The target is the Mut7-C RNAse domain-containing protein from Aeropyrum.

Target sequence: MGRRGDKEIGEARFIVDSMLGSLAKWLRLMGYDTLYSRTYSDWQILRIAKSSGRIIVTRDRWLHSKARKMGLKSIYIESLSTEERLAELSAKAGLDLRLEPERSRCPICNGVLEPVDKEAVRDRVPEATYRVVDKFYVCTRCGKVYWEGAHWRNMRKTLEEAIKLSRLRRS

Starting minibinder: MEEELADMTDEELREFFRRMLESQGFSEYIEDNEYDDELAELLVKYGVNPMALTLEDALDDFMEFVNELRRSR

Here is the predicted structure of the unmutated complex.
């Protein structure tokens, strides 16, 4: 009886309105299957959410209200800063705030990332990068090459702050 | 190109990279940029991961890349 919508929050899938592109990229990097396009209209978002069971994430009050009246899952985001938005989303959806490159999705195209042998990407990255980076990942959809660098460490700090803020929201 | 980068000062490098990204339309928040394949390849060429979500993160990647160029000379 609980088959529909019983997916664990950690396996949740999203569709994000055009105003929240950065948040959509964060969701992908945290490993969540997330649809996003600057060109999606509200009606396209509703239609896709209805057919796919995806959770709508939006700052648009009309879209949120309409989705709820249609019996769709929807999260209304009120916060403006990245850390607060992540905390708000975590509190409202029970989302784990973690970055693990082995579980990340491509922030550009939503494809699954897979680890690759370092030698397979030798000619696709600069020698200086190749020399110091031990683990590379490739998007299985678009083929882009990724690795952990300074940006990843900075993102982890952002998530640590979001986790603190999330705990304050629950207390 | 890598030899030239390794010889530049940190201030020159940051200005060079910022100007290059701004000419490509890169903004402070990635949600306002639409990476195409050419931009993504350019970023990788400069040691920057296309996952970088902000200009500051991209600059940090770039500076790490150049520091490795300097070290390996």
């Amino acid at each position: 009886m609980g088959r529909r919508g019983d997916k664990e929050i950690g396996e949740a899938r999203f569709i994000v309105d055009s105003m929240l592109g950065s948040l959509a990229k964060w969701l992908r990097l945290m490993g969540y299957d997330t649809l996003y396009s600057r060109t999606y209209s509200d009606w396209q978002i509703l239609r896709i959410a209805k057919s796919s069971g995806r959770i709508i994430v939006t700052r648009d009050r009309w879209l949120h209200s309409k989705a709820r009246k249609m019996g769709l899952k929807s999260i209304y985001i009120e916060s403006l800063s990245t850390e607060e938005r992540l905390a708000e989303l975590s509190a409202k959806a029970g989302l784990d705030l973690r970055l693990e490159p082995e579980r990340s999705r491509c922030p550009i195209c939503n494809g699954v990332l897979e680890p690759v042998d370092k030698e397979a990407v030798r000619d696709r990255v600069p020698e200086a990068t190749y020399r110091v980076v031990d683990k590379f990942y490739v998007c299985t959809r678009c083929g882009k090459v990724y690795w952990e660098g300074a940006h990843w460490r900075n993102m982890r700090k952002t998530l640590e702050e979001a986790i603190k803020l999330s705990r304050l929201r629950r207390s | 190109m890598e030899e030239e980068l390794a010889d530049m000062t940190d201030e020159e490098l940051r200005e060079f990279f910022r100007r290059m990204l701004e000419s490509q339309g890169f903004s402070e928040y990635i949600e306002d940029n639409e990476y195409d394949d050419e931009l993504a390849e350019l970023l990788v060429k400069y040691g920057v991961n296309p996952m970088a979500l902000t200009l500051e993160d991209a600059l940090d990647d770039f500076m790490e890349f150049v520091n490795e160029l300097r070290r390996s000379r």

Nothing here is a binding measurement: all structures and outcomes are computed by a structure prediction model.

The first design is N49S. Binder N49 sits in a loop against target Y146, W147 and H151, hydrogen bonding to H151 and the W147 backbone. Predicted affinity rises sharply, and this becomes the template, the best design so far, on which further replacements are made. Serine keeps just the W147 contacts, while binder A52 settles against target H151. A shorter side chain may let the loop seat better.

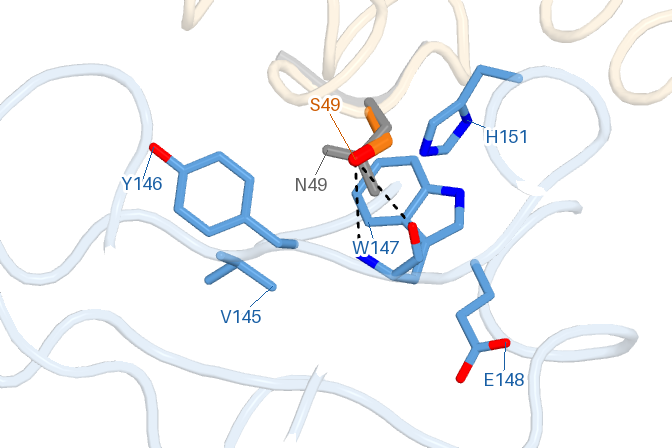
N49S beside target Y146, W147 and H151, with the old side chain gray, the new one orange and target residues blue. In every panel, a dashed line is a polar contact in that particular model; a bond that most other predictions lack is treated as absent in the text.

In N33Q+A52Y, both positions are in loops: N33 has no steady partner, and A52 rests on target H151. The score is essentially level, so the template stays. Q33 only grazes target K25, and the much larger Y52 makes little contact with H151.

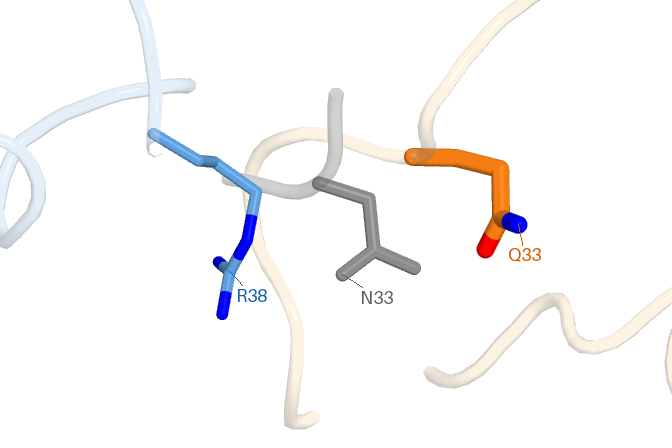
N33Q near target R38.

E34S replaces a loop glutamate that brushes target R38 and T39. Predicted affinity holds steady, and the replacement is dropped. Serine finds no lasting partner, suggesting that the acid contributes little.

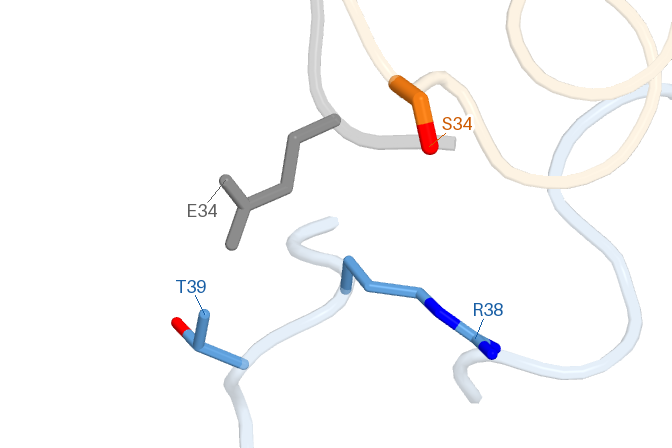
E34S with target R38 and T39.

D32N+N33T alters the same loop, where D32 skims target Y36 and R38 and N33 is unengaged. The design ties with the template, which stays. N32 now leans on R38, while T33 meets target K25 and Y36 and hydrogen bonds to R28. These extra contacts bring no evident benefit.

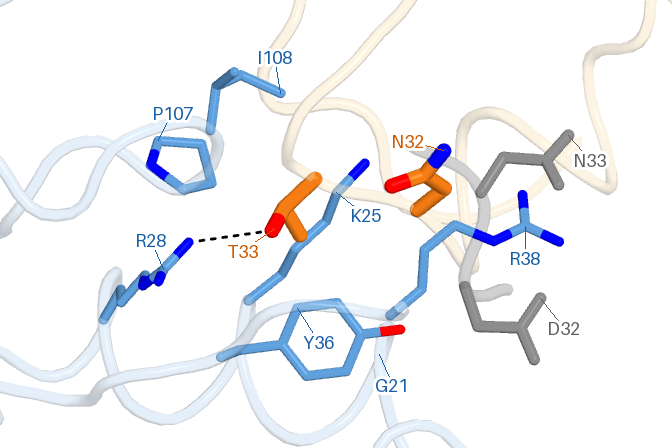
D32N+N33T near target K25, R28, Y36 and R38, with the old binder overlaid on the new pose.

D37W+M51Q changes a helix 3 aspartate salt-bridged to target K144 and a loop methionine lying against target L29, Y146 and W152. It is inferior by the score. W37 contacts target C142 and K144 without pairing charges; Q51 keeps methionine's partners and adds target P107 and a hydrogen bond to H151. The lost salt bridge is a plausible cause, though either replacement could be responsible.

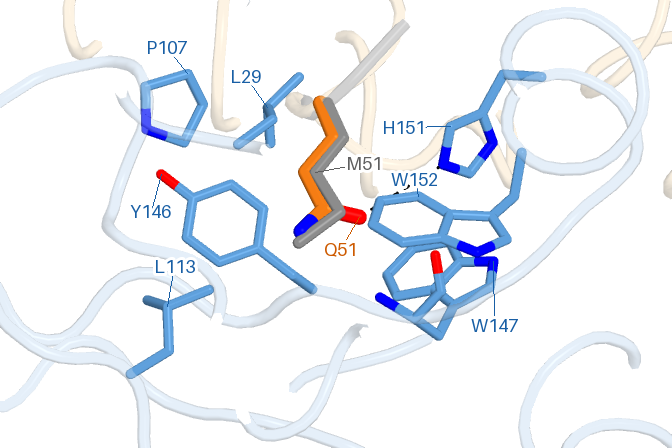
M51Q among target L29, P107, Y146, H151 and W152.

In Y29L+F65V, loop residue Y29 has a backbone hydrogen bond with target K25, and F65 on helix 4 covers target P126 and A128. Predicted affinity falls. The new leucine makes no steady contact, and valine scarcely reaches target A128 and T129. Losing the ring against proline, a favorable nonpolar pairing, may account for part of the drop.

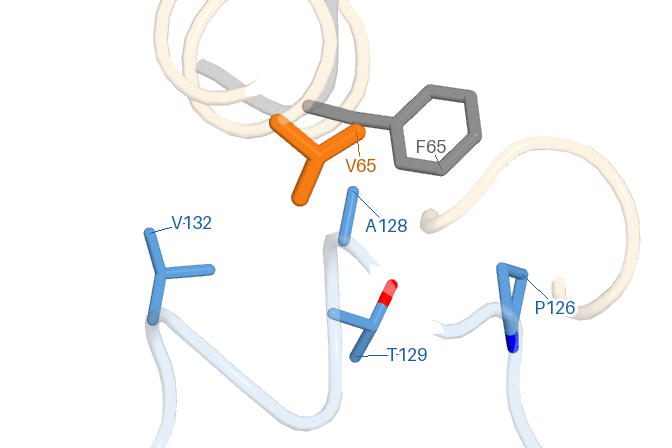
F65V facing target P126, A128 and T129.

I30E+E34K swaps two loop residues with only glancing contacts, I30 to target S22 and K25, and E34 to target R38 and T39. The pair is superior by the score and joins the template. E30 has no stable partner and K34 just brushes R38, but binder E31 gains a salt bridge to target R85, and binder D32 gains one to target K25 while meeting G21. The benefit may come from repositioning the loop, and cannot be assigned to either replacement alone.

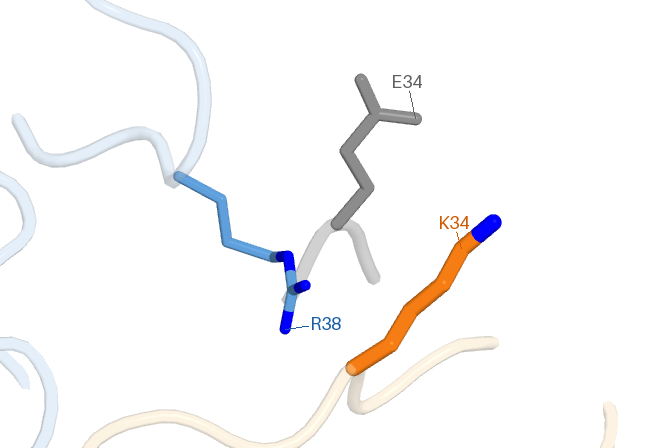
E34K near target R38, with the old binder overlaid on the new pose.

S49V replaces the serine that hydrogen bonds to the backbone of target W147. Predicted affinity is about unchanged, and serine stays. Valine gives up that bond but lies against target Y146, W147 and H151. Packing may compensate, and since both do well here, compactness seems more important than the hydroxyl.

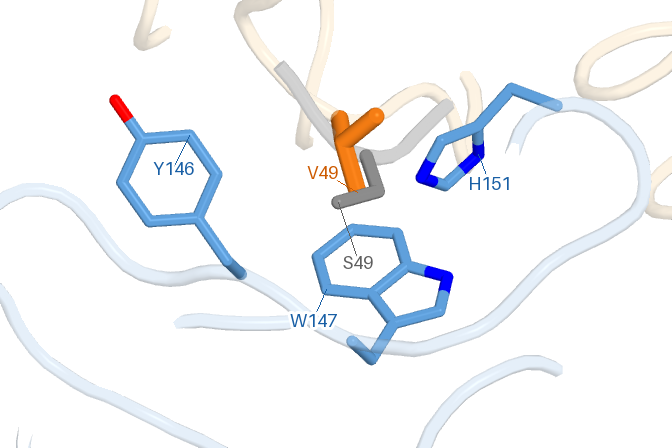
S49V beside target Y146, W147 and H151.

V44A+E64P involves two helices. V44 on helix 3 nestles against target V125 and W147, while E64 on helix 4 touches target A150 and pairs with R153. Predicted affinity falls steeply. Both new residues make only faint contact, and the salt bridge is gone. Alanine probably underfills the hydrophobic patch and proline may distort the helix, but their shares are unknown.

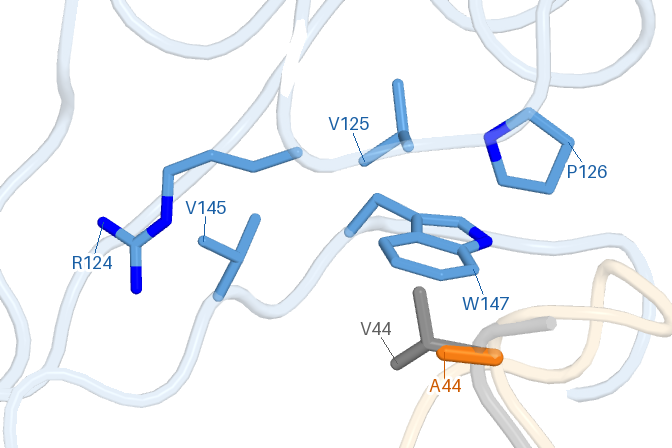
V44A near target V125, P126 and W147.

D57N neutralizes a helix 4 residue that rests on target H151 and hydrogen bonds to N154. The score hardly moves, so D57 is retained. Asparagine makes both contacts too, implying that the charge is dispensable.

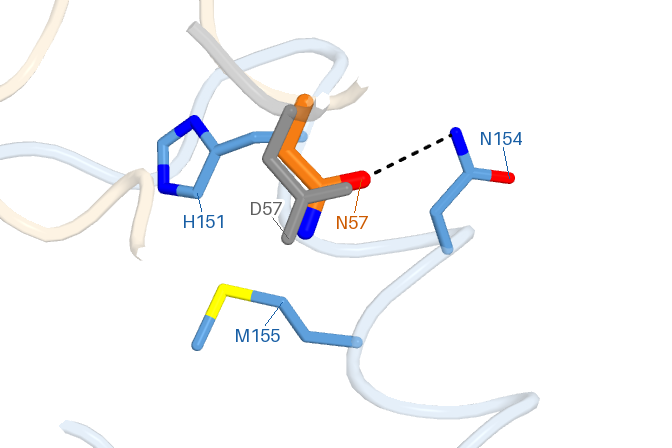
D57N with target H151, N154 and M155.

V44S+L53I changes the valine on target V125 and W147 along with a loop leucine set against target K25, W26, L29 and M155. By the score, this design is far inferior. Serine loses most of the packing, and isoleucine trades M155 for target S22. Both designs that shrink V44 fare badly, pointing to a need for nonpolar bulk there, although neither isolates it.

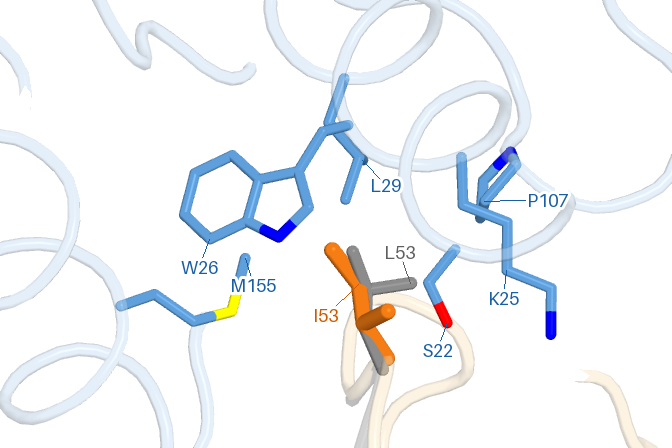
L53I among target S22, K25, W26, L29 and M155.

In N33Y+F65M, N33 starts out grazing target K25 and R38, and F65 lies over target P126 and A128. Predicted affinity falls. Y33 hardly engages, M65 keeps only P126, and binder D32 loses its salt bridge to target K25. This again fits a preference for a ring at 65, though the disturbed loop could also explain it.

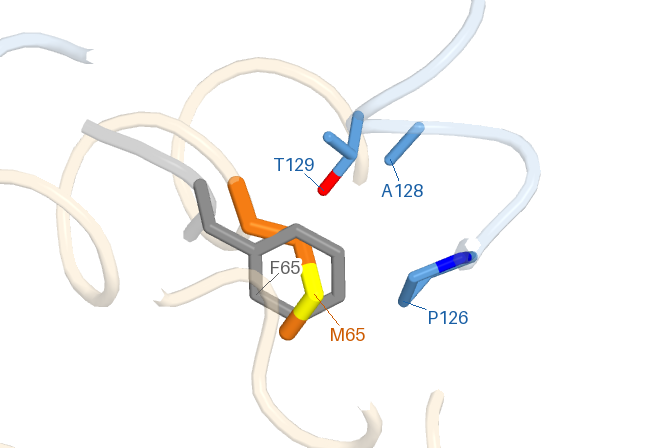
F65M facing target P126, A128 and T129.

E56H changes a helix 4 residue with no regular target contact. The result is level with the template and is not kept. Histidine only skims target N154, so the position looks peripheral.

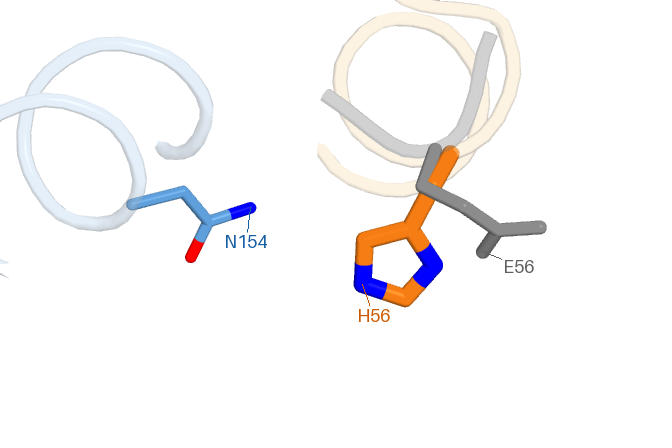
E56H near target N154.

D61N+E64L removes two helix 4 acids. D61 hydrogen bonds to the backbone of target A150 and H151 and to the H151 side chain, while E64 pairs with target R153. The design scores as inferior. N61 retains only the A150 bond, L64 cannot form a salt bridge, and binder E31 and D32 lose theirs too. Carboxylates probably suit this run of hydrogen bond donors, though the two effects are not separated.

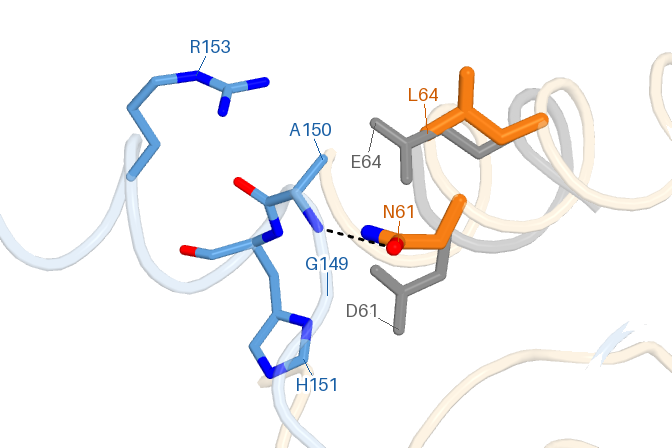
D61N+E64L against target G149, A150, H151 and R153.

In D32Y+D60T, loop residue D32 contacts target G21, K25, Y36 and R38, and D60 on helix 4 hydrogen bonds to target N154. Predicted affinity stays much the same, and the template stands. Y32 disengages, whereas T60 keeps the bond and adds packing against target A150 and H151. Binder D36 takes over the K25 salt bridge, so gains may offset losses.

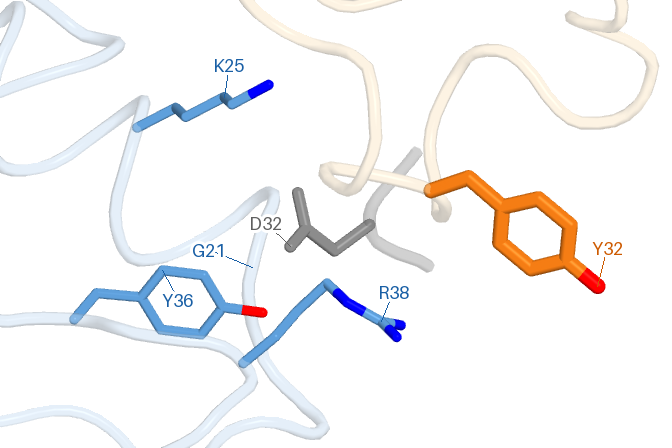
D32Y near target G21, K25, Y36 and R38.

D37K+E68D alters two helical acids: D37 pairs with target K144, and E68 pairs with target R131 while touching A128 and V132. Predicted affinity falls. Both salt bridges vanish, leaving K37 without a partner and D68 with only V132. Likely contributors are repulsion between the lysines and aspartate's shorter reach.

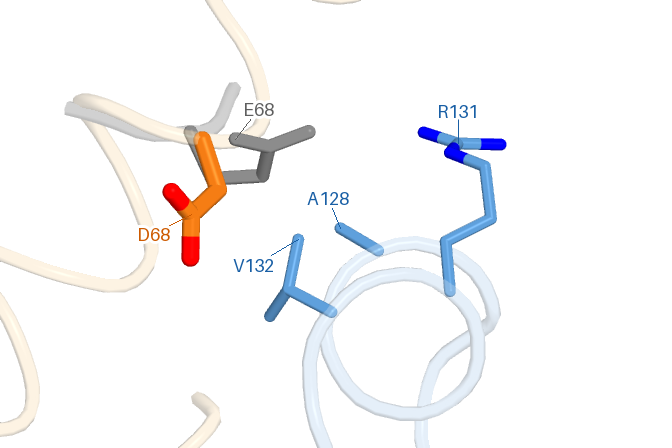
E68D beside target A128, R131 and V132.

M51S replaces the loop methionine, which in this template contacts target L29, Y146, H151 and W152. Predicted affinity rises, and the replacement is kept. Serine stays against L29 and Y146, loses W152 and hydrogen bonds to H151. Binder E64 also gains a bond to the target A150 backbone, and binder L69 meets target A128. Q51 bonds to H151 too, in an inferior design that also changes D37, so small size may matter alongside the bond.

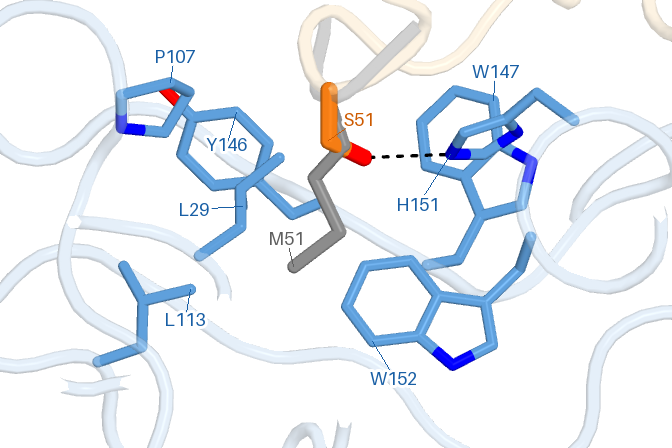
M51S among target L29, Y146, H151 and W152.

The best design overall is I30E+E34K+N49S+M51S, with predicted affinity far above the start and a confidently modelled interface.

Final sequence: MEEELADMTDEELREFFRRMLESQGFSEYEEDNKYDDELAELLVKYGVSPSALTLEDALDDFMEFVNELRRSR

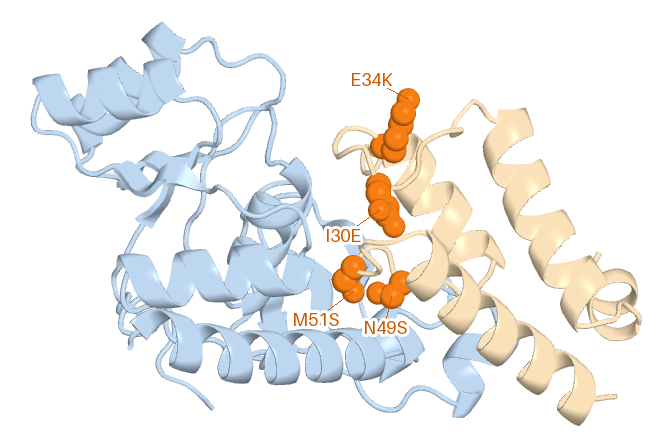
The final complex, with the target pale blue, the binder pale orange and side chains that differ from the start as orange spheres.

For this target, the predictions favor compact residues at binder positions 49 and 51, facing target Y146, W147 and H151. Serine at each is supported by a single replacement, and valine does about as well at 49. They also favor keeping nonpolar bulk nearby: V44 on target V125 and W147, L53 on target W26, L29 and M155, and the F65 ring on target P126 and A128.

The preferred polar contacts come from binder acids: D37 to target K144, D61 to target A150 and H151, E64 to target R153, and E68 to target R131. Evidence for these and for the nonpolar positions comes from paired replacements, so each assignment is less certain. E30 with K34 is favored, apparently through neighboring salt bridges, while binder positions 56, 57 and 60 tolerate the polar alternatives tried. The predictions argue against shrinking V44 or F65, removing, shortening or reversing the key acids, putting proline in helix 4, and assuming that more loop contacts make a better design.